# Designing a minibinder against a Streptomyces mobile element transfer protein

Target, the mobile element transfer protein from Streptomyces (possibly one domain of it): MSTNTPWPEGVIARYPTRGGATVDVTPRPKYRVPDAHTGECRGCGKLAYSERSLDTWALRHADTCRTTPRPDRA

Starting minibinder: GNNDEGEINVGSLQRMARKFHRNAIRILRGSGAKPALAAVYEARDDFALLEFLANGFIARTRSARDRRLLRRILRRHRRLFRLVLRKAQ

The two are predicted to dock like this:
């Protein structure tokens, strides 16, 4: 389970997944597309892109993704 | 269903790359004129987005075939962007 503080740089929304990870949403404004966003699941690694909103995708993915985060080991 | 709106996969990356490549080629084909600064900024932002998403997918996919395909797409993409920058000078 990710904490809410601190957030990764650029992330404006985090959606907790069933598997204890998050779906992170980051604004990626580009020329003439100011509302572009990318999404990344920190569990399974799925990526998304939208020129509007990723809220629907992020919520749906978070509700179904059971992949746990994989921490680094020494 | 199988389609999540917005989800990145090989097909969506190929479609994005085709769109960005077409735009870059249009800039390069413009006879006798430097491209507008706005078009160069658009191409720059498009190339950065595709690099981010495709490299992210490459790092996470288990498909060697998809990695090779996407790496080939990225090589062409970088070549086109260098040509756009050269024309803008």
């Amino acid at each position: 389970m990710s904490t809410n503080t601190p957030w990764p740089e650029g992330v404006i929304a985090r959606y907790p997944t069933r598997g204890g990870a998050t779906v992170d949403v980051t604004p990626r404004p580009k020329y003439r597309v100011p509302d572009a966003h990318t999404g990344e699941c920190r569990g399974c690694g799925k990526l998304a892109y939208s020129e509007r909103s990723l809220d629907t995708w992020a919520l749906r993915h978070a509700d179904t993704c059971r992949t746990t985060p994989r921490p680094d080991r020494a | 269903g199988n389609n999540d709106e917005g989800e990145i996969n090989v097909g969506s990356l190929q479609r994005m790359a085709r769109k960005f490549h077409r735009n870059a080629i249009r800039i390069l084909r413009g006879s006798g004129a430097k491209p507008a600064l706005a078009a160069v900024y658009e191409a720059r932002d498009d190339f950065a987005l595709l690099e981010f998403l495709a490299n992210g997918f490459i790092a996470r996919t288990r498909s060697a075939r998809d990695r090779r395909l996407l790496r080939r797409i990225l090589r062409r993409h970088r070549r086109l962007f260098r040509l756009v920058l050269r024309k803008a000078q």

All structures and effects on binding described here come from computation, not from experiments.

## Mutant 1

For p.Glu7Thr/p.Arg60Lys, the prediction is a neutral change from the template, meaning the best design so far (here, the starting one). Binder loop residue 7 trades its salt bridge with target Lys46 for a hydrogen bond to target Trp57, which may be an even exchange. In binder helix 2, Lys60 keeps arginine's salt bridge to target Glu40.

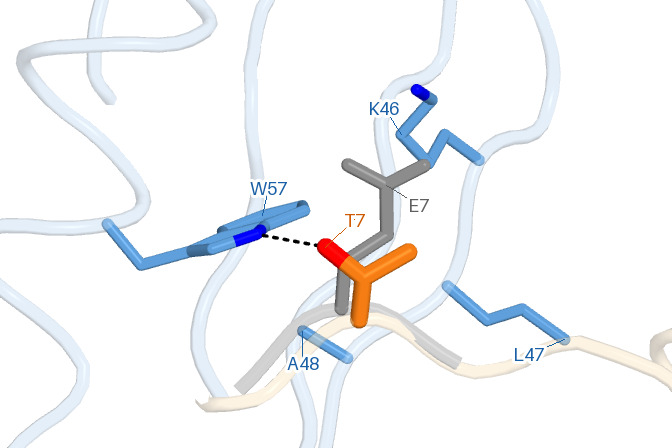
The p.Glu7Thr site with target Lys46, Leu47, Ala48 and Trp57, showing the old side chain in gray, the new in orange and target residues in blue. Here and below, any dashes link polar atoms that lie close in one sampled model; the text counts only contacts that most of the models share.

## Mutant 2

With p.Glu5Ile/p.Ile8Lys, the computed call is strongly unfavorable, and the binder cannot be placed reliably. In the template, its Glu5 only grazes target Trp57, whereas Ile8 lies against target Leu47, Ala48 and Tyr49 and forms a backbone hydrogen bond with Leu47. Putting a charge on that hydrophobic strand is the likelier problem.

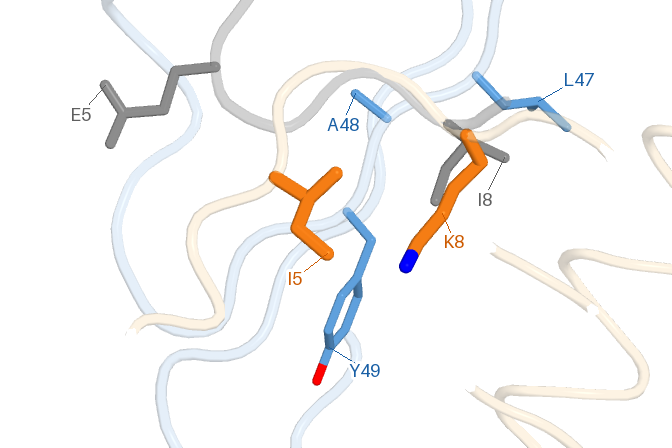
The p.Ile8Lys and p.Glu5Ile substitutions with target Leu47, Ala48 and Tyr49.

## Mutant 3

Predicted affinity after p.Glu5Asp/p.Leu49Ala turns out lower. Leu49, in binder helix 2, rests against target Lys30 and Tyr49, and alanine seems too short to reach either. Asp5 has no stable contact. Binder Met16 and Glu42 also lose their packing against target Tyr49 and Tyr31, respectively, suggesting wider loosening.

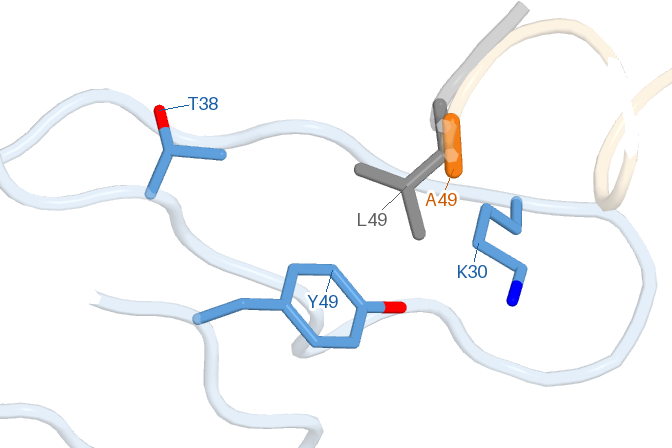
The p.Leu49Ala site with target Lys30, Thr38 and Tyr49.

## Mutant 4

The modelled consequence of p.Glu7Tyr/p.Phe52Tyr is no real difference. Binder Tyr7 gives up the salt bridge but lies against target Lys46, Trp57 and His61, hydrogen bonding to the histidine. In helix 2, Tyr52 keeps phenylalanine's contacts with target Arg28 and Thr38 and adds a hydrogen bond to Arg28. Extra contacts need not bring a net gain.

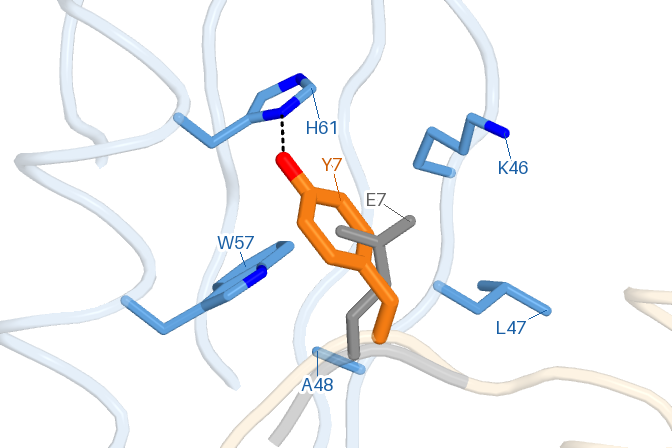
The p.Glu7Tyr site with target Lys46, Trp57 and His61.

## Mutant 5

Next to the template, p.Glu5Val/p.Asp45Trp is predicted to bind worse. Asp45, in binder helix 2, hydrogen bonds to the backbone of target Tyr31. Tryptophan still touches target Lys30 but loses that bond, plausibly the main cost, since Val5 stays marginal to the interface.

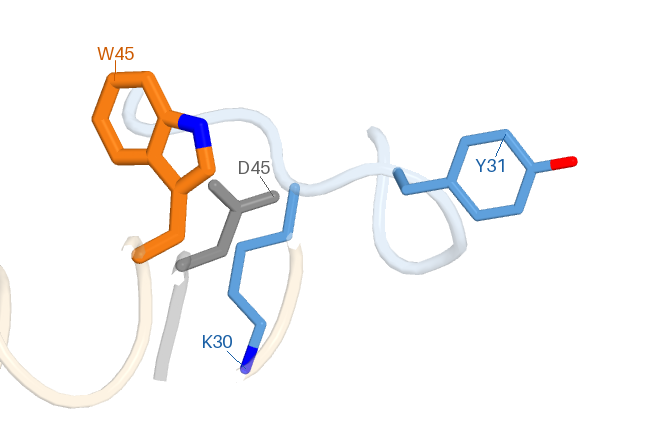
The p.Asp45Trp site with target Lys30 and Tyr31.

## Mutant 6

For p.Ala38Ser/p.Arg60Lys, computed binding is stronger, and this becomes the template. The contacts don't explain why. Ser38, in binder helix 2, touches target Tyr31 just as alanine does. Lys60 here loses the salt bridge to target Glu40 and sits near the like-charged target Arg70, while binder Met16 slips off target Tyr49.

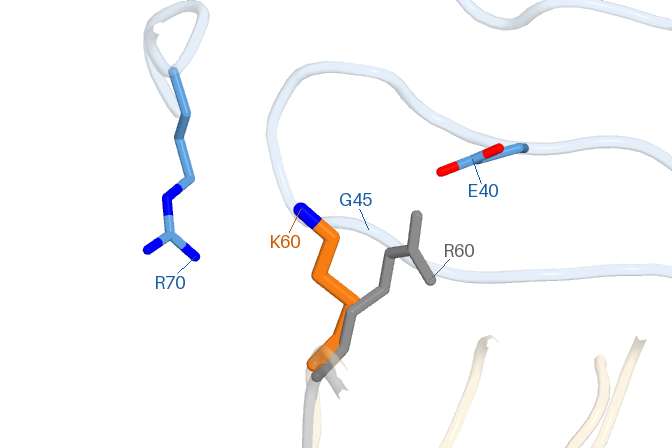
The p.Arg60Lys site with target Glu40, Gly45 and Arg70.

## Mutant 7

Taken together, p.Glu7Lys/p.Ile8Arg/p.Glu42Met/p.Leu49Ile is a large predicted setback, with no dependable binding arrangement. Lys7 replaces the acidic partner of target Lys46 with a like charge, and Arg8 again charges the hydrophobic loop position. Either could be costly, though helix 2 also changes near target Tyr31 (Met42) and Tyr49 (Ile49).

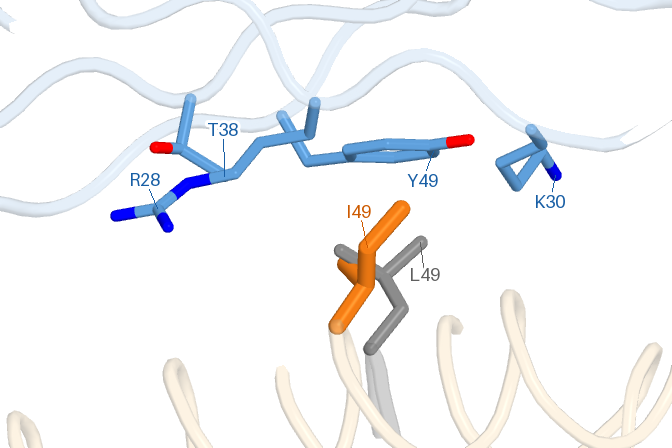
The p.Leu49Ile site with target Arg28, Lys30, Thr38 and Tyr49.

## Mutant 8

On p.Asn3Ser/p.Asp46Ile, the computed verdict is strongly unfavorable. Binder loop residue 3 has no lasting target contact before or after. Asp46 in helix 2, however, forms a salt bridge with target Lys30, and isoleucine offers nothing in its place, so that lost charge pair is the probable cause.

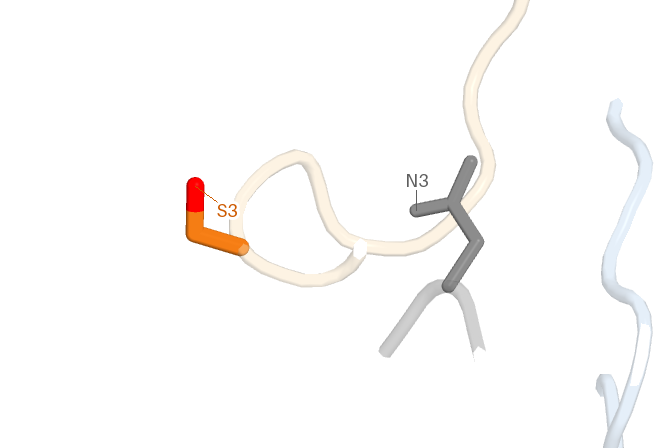
The p.Asn3Ser site, with the old binder laid onto the new pose and no target residue close enough to draw.

## Mutant 9

Affinity with p.Asn3Asp/p.Ile8Val/p.Ser38Leu/p.Phe57Asn is predicted to be much lower. Binder Val8 retains isoleucine's contacts, Leu38 still meets target Tyr31, Asn57 only skims target Leu47, and Asp3 stays free. Binder Tyr41 loses target Tyr31, but other contacts appear, including a salt bridge from binder Lys19 to target Glu51. These shifts don't readily explain so large a drop.

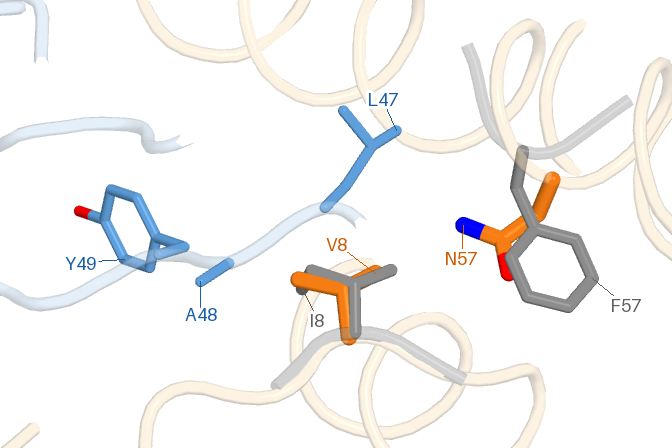
The p.Ile8Val and p.Phe57Asn sites with target Leu47, Ala48 and Tyr49.

## Mutant 10

The effect of p.Glu5Lys/p.Glu42Asp on the modelled complex is a large loss. Binder residue 5 brushes target Trp57 with either charge, and Asp42 stays at the edge of target Tyr31 while just reaching Arg32. Such faint contacts leave the result unexplained.

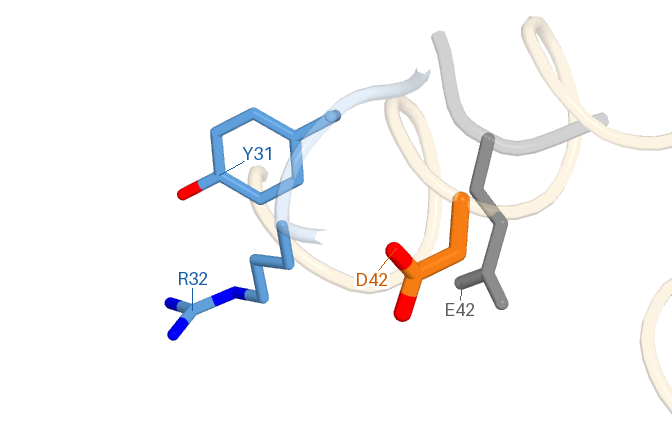
The p.Glu42Asp site with target Tyr31 and Arg32.

## Mutant 11

Compared with the template, p.Gly6Asp/p.Glu7Val/p.Asp46Ser/p.Lys60Tyr is expected to bind worse. Binder Val7 and Ser46 give up the salt bridges to target Lys46 and Lys30, respectively. Asp6 keeps its backbone hydrogen bond with target Tyr49 and reaches Leu54, while Tyr60 lies against target Gly45 and Arg70. The added packing apparently fails to compensate.

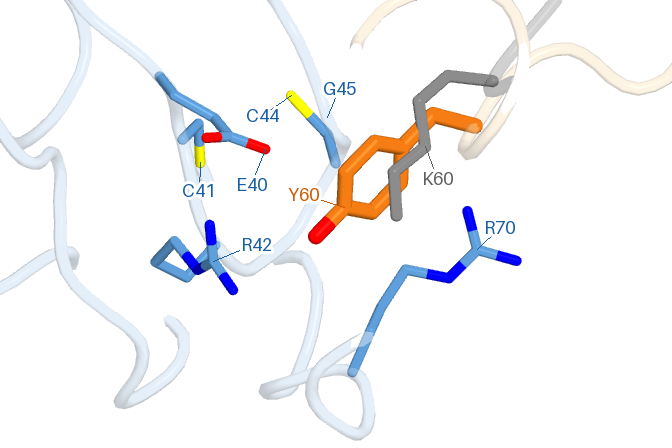
The p.Lys60Tyr site with target Glu40, Gly45 and Arg70.

## Mutant 12

For p.Asn3Gln/p.Gly6Ser/p.Glu42Tyr/p.Leu53Met, predicted binding is far weaker than the template's. Binder Gln3 stays free, Ser6 adds contact with target Trp57, and Tyr42 settles against target Tyr31. In helix 2, Met53 leaves target Tyr49 for Thr38 and Leu47. That lost aromatic contact could matter, as could losing glycine's flexibility, but neither is isolated.

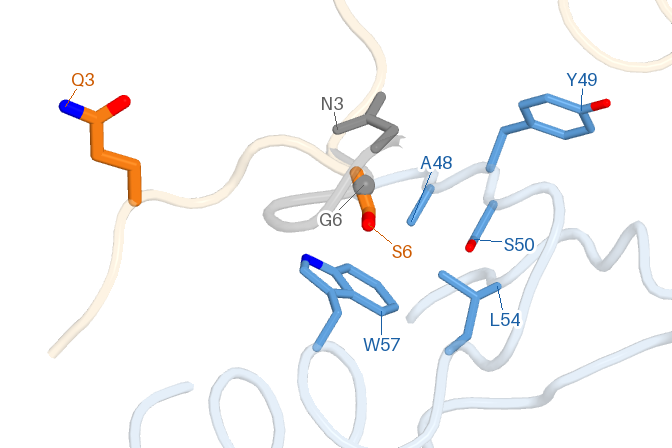
The p.Gly6Ser and p.Asn3Gln substitutions with target Tyr49, Leu54 and Trp57.

## Mutant 13

Overall, p.Gly1Arg/p.Asn2Thr/p.Glu42Ala/p.Leu49Glu is a major computed setback. The binder's first two residues remain out of contact, and Ala42 loses a faint touch on target Tyr31. Glu49 gains a salt bridge with target Lys30 but also puts a carboxylate against target Tyr49. Partly burying that charge may cost more than the bridge returns.

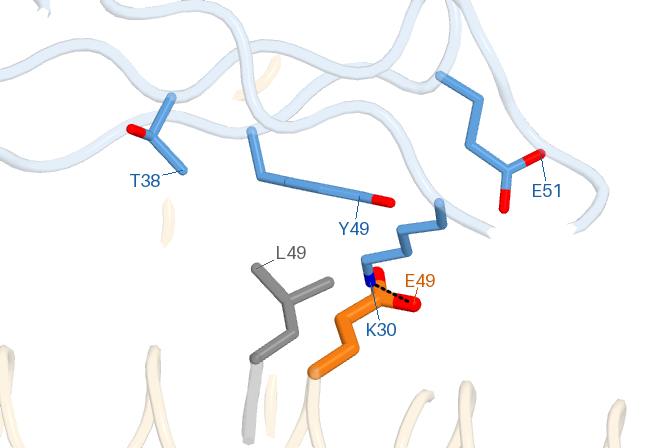
The p.Leu49Glu site with target Lys30, Thr38, Tyr49 and Glu51.

## Mutant 14

With p.Glu7Thr/p.Phe52Glu, the predicted call is favorable, and both substitutions enter the template. Binder Thr7 again hydrogen bonds to target Trp57. Glu52 gives up phenylalanine's contact with target Thr38 but forms a salt bridge with target Arg28, which binder Leu49 now also touches. Since Thr7 featured in the neutral mutant 1, the new charge pair is the more tempting explanation, though it isn't tested alone.

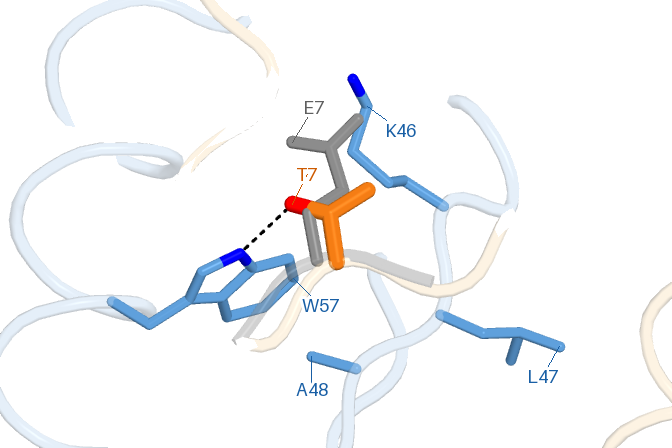
The p.Glu7Thr site with target Lys46, Leu47, Ala48 and Trp57.

## Mutant 15

Computed affinity following p.Lys19Arg/p.Leu49Val is much lower, and no trustworthy placement emerges. In the template, Lys19 of binder helix 1 sits near the like-charged target Lys30, and Leu49 touches target Arg28, Lys30 and Tyr49. Valine may fill that space less well here, but there are no new contacts to check.

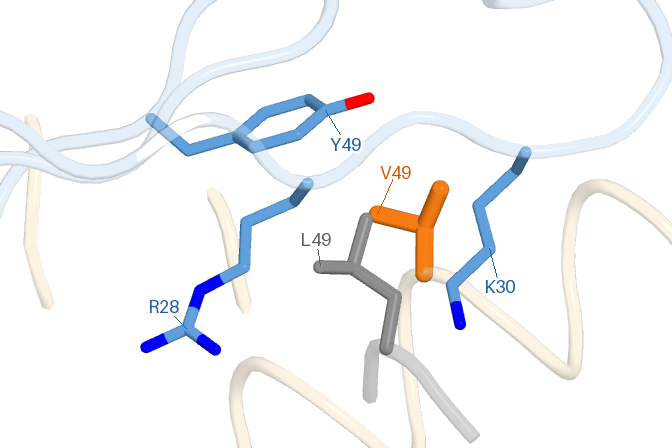
The p.Leu49Val site with target Arg28, Lys30 and Tyr49.

## Mutant 16

In the model, p.Lys19Arg/p.Gly56Ala makes essentially no difference, so the template stays. Binder Arg19 reaches target Glu51 for a salt bridge while remaining near target Lys30, and Ala56 in helix 2 firms up a marginal contact with target Leu47. Arg19 looks tolerable, which points to Val49 as the difficulty in mutant 15.

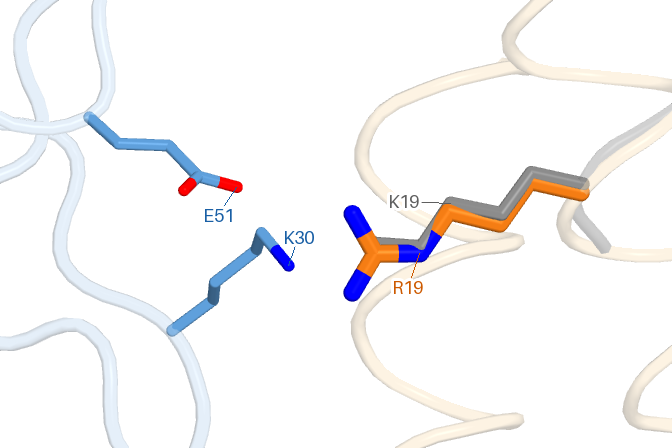
The p.Lys19Arg site with target Lys30 and Glu51.

## Mutant 17

Against the template, p.Ile8Val/p.Leu49Glu is predicted to bind far worse, with no reliable docked position. Both original binder side chains touch target Tyr49. Shortening one and charging the other plausibly undermines the hydrophobic center of the interface.

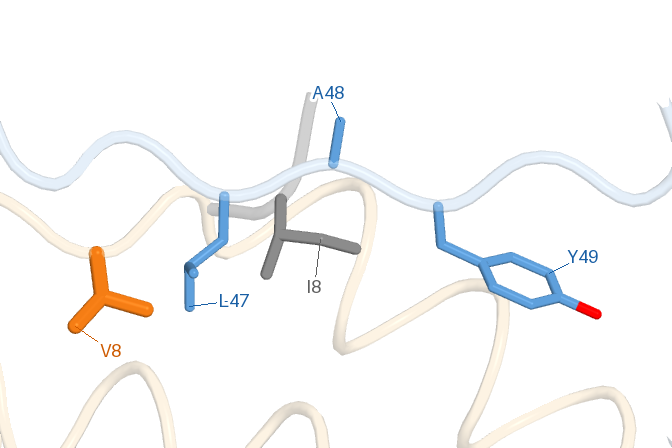
The p.Ile8Val site, with the mutant laid onto the earlier design's pose beside target Leu47, Ala48 and Tyr49.

## Mutant 18

For p.Thr7Ile/p.Tyr41Leu, modelled binding is weaker. Binder Ile7 touches target Trp57 but has no hydroxyl to hydrogen bond with it, and it loses contact with target Lys46. In helix 2, Leu41 still meets target Tyr31, though without an aromatic ring. Either substitution could contribute.

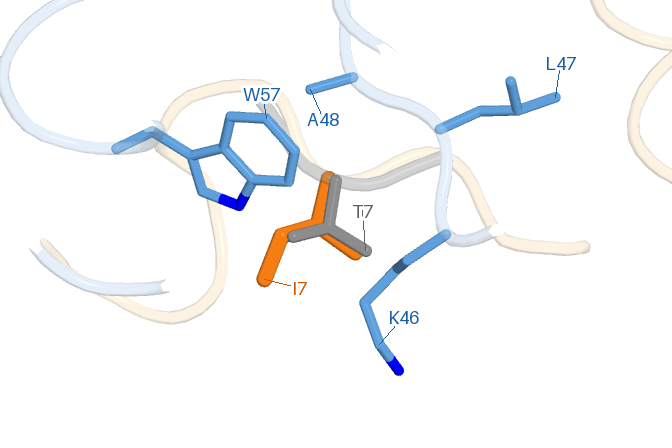
The p.Thr7Ile site with target Lys46, Leu47, Ala48 and Trp57.

## Mutant 19

The combination p.Glu5Pro/p.Lys19Arg/p.Leu49Val/p.Gly56Ala is a predicted improvement and becomes the template. Binder Arg19 pairs with target Glu51, and Val49 keeps target Arg28 and Tyr49 while releasing Lys30. Pro5 and Ala56 only brush target Trp57 and Leu47, respectively.

Pro5 is the only addition to the substitutions of mutants 15 and 16, and it might stiffen the binder's loop, but it could also be Ala56 that makes Val49 workable. The contacts don't settle this, and valine's effect evidently depends on its neighbors.

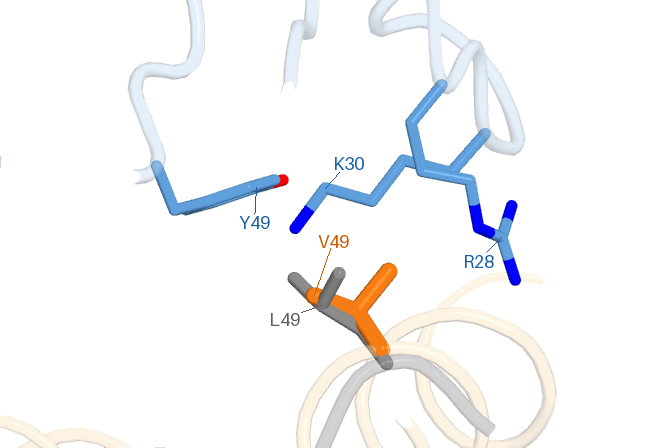
The p.Leu49Val site with target Arg28, Lys30 and Tyr49.

## The best design and what the target wants

Mutant 19 is the best overall: GNNDPGTINVGSLQRMARRFHRNAIRILRGSGAKPALSAVYEARDDFAVLEELANAFIAKTRSARDRRLLRRILRRHRRLFRLVLRKAQ

It carries p.Glu5Pro/p.Glu7Thr/p.Lys19Arg/p.Ala38Ser/p.Leu49Val/p.Phe52Glu/p.Gly56Ala/p.Arg60Lys and is predicted to bind far better than the starting design, with a confidently modelled interface.

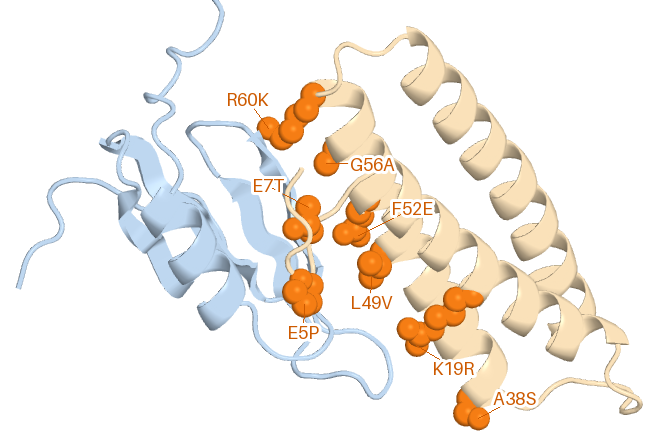
The final complex, with the target pale blue, the binder pale orange and side chains that differ from the start as orange spheres.

The predictions favor a binder loop that runs along the target strand from Leu47 to Tyr49, held by backbone hydrogen bonds from Gly6 and Ile8. Keep isoleucine at 8, since every mutant replacing it, even with valine, fares far worse. Position 7 is more permissive, accepting side chains that pair with target Lys46 or hydrogen bond nearby, as Thr7 does with target Trp57.

Binder Met16, Leu53 and residue 49 complete a hydrophobic cover over target Tyr49. At 49, leucine works and valine does so only in the final combination, while mutants with alanine, isoleucine or glutamate all lose ground.

Around that center, the predictions favor matched polar groups: binder Asp45 for the target Tyr31 backbone, Asp46 for target Lys30, and Glu52 for target Arg28. Binder Ser38 and Tyr41 lie against target Tyr31. Basic residues at binder 19 and 60 pair with target Glu51 and Glu40, although those bridges don't consistently track with gains.

Avoid charges at binder 8 and 49, and avoid replacing Asp45 or Asp46. Because substitutions always come in groups here, these preferences are inferences, and an extra contact alone is a poor guide to predicted affinity.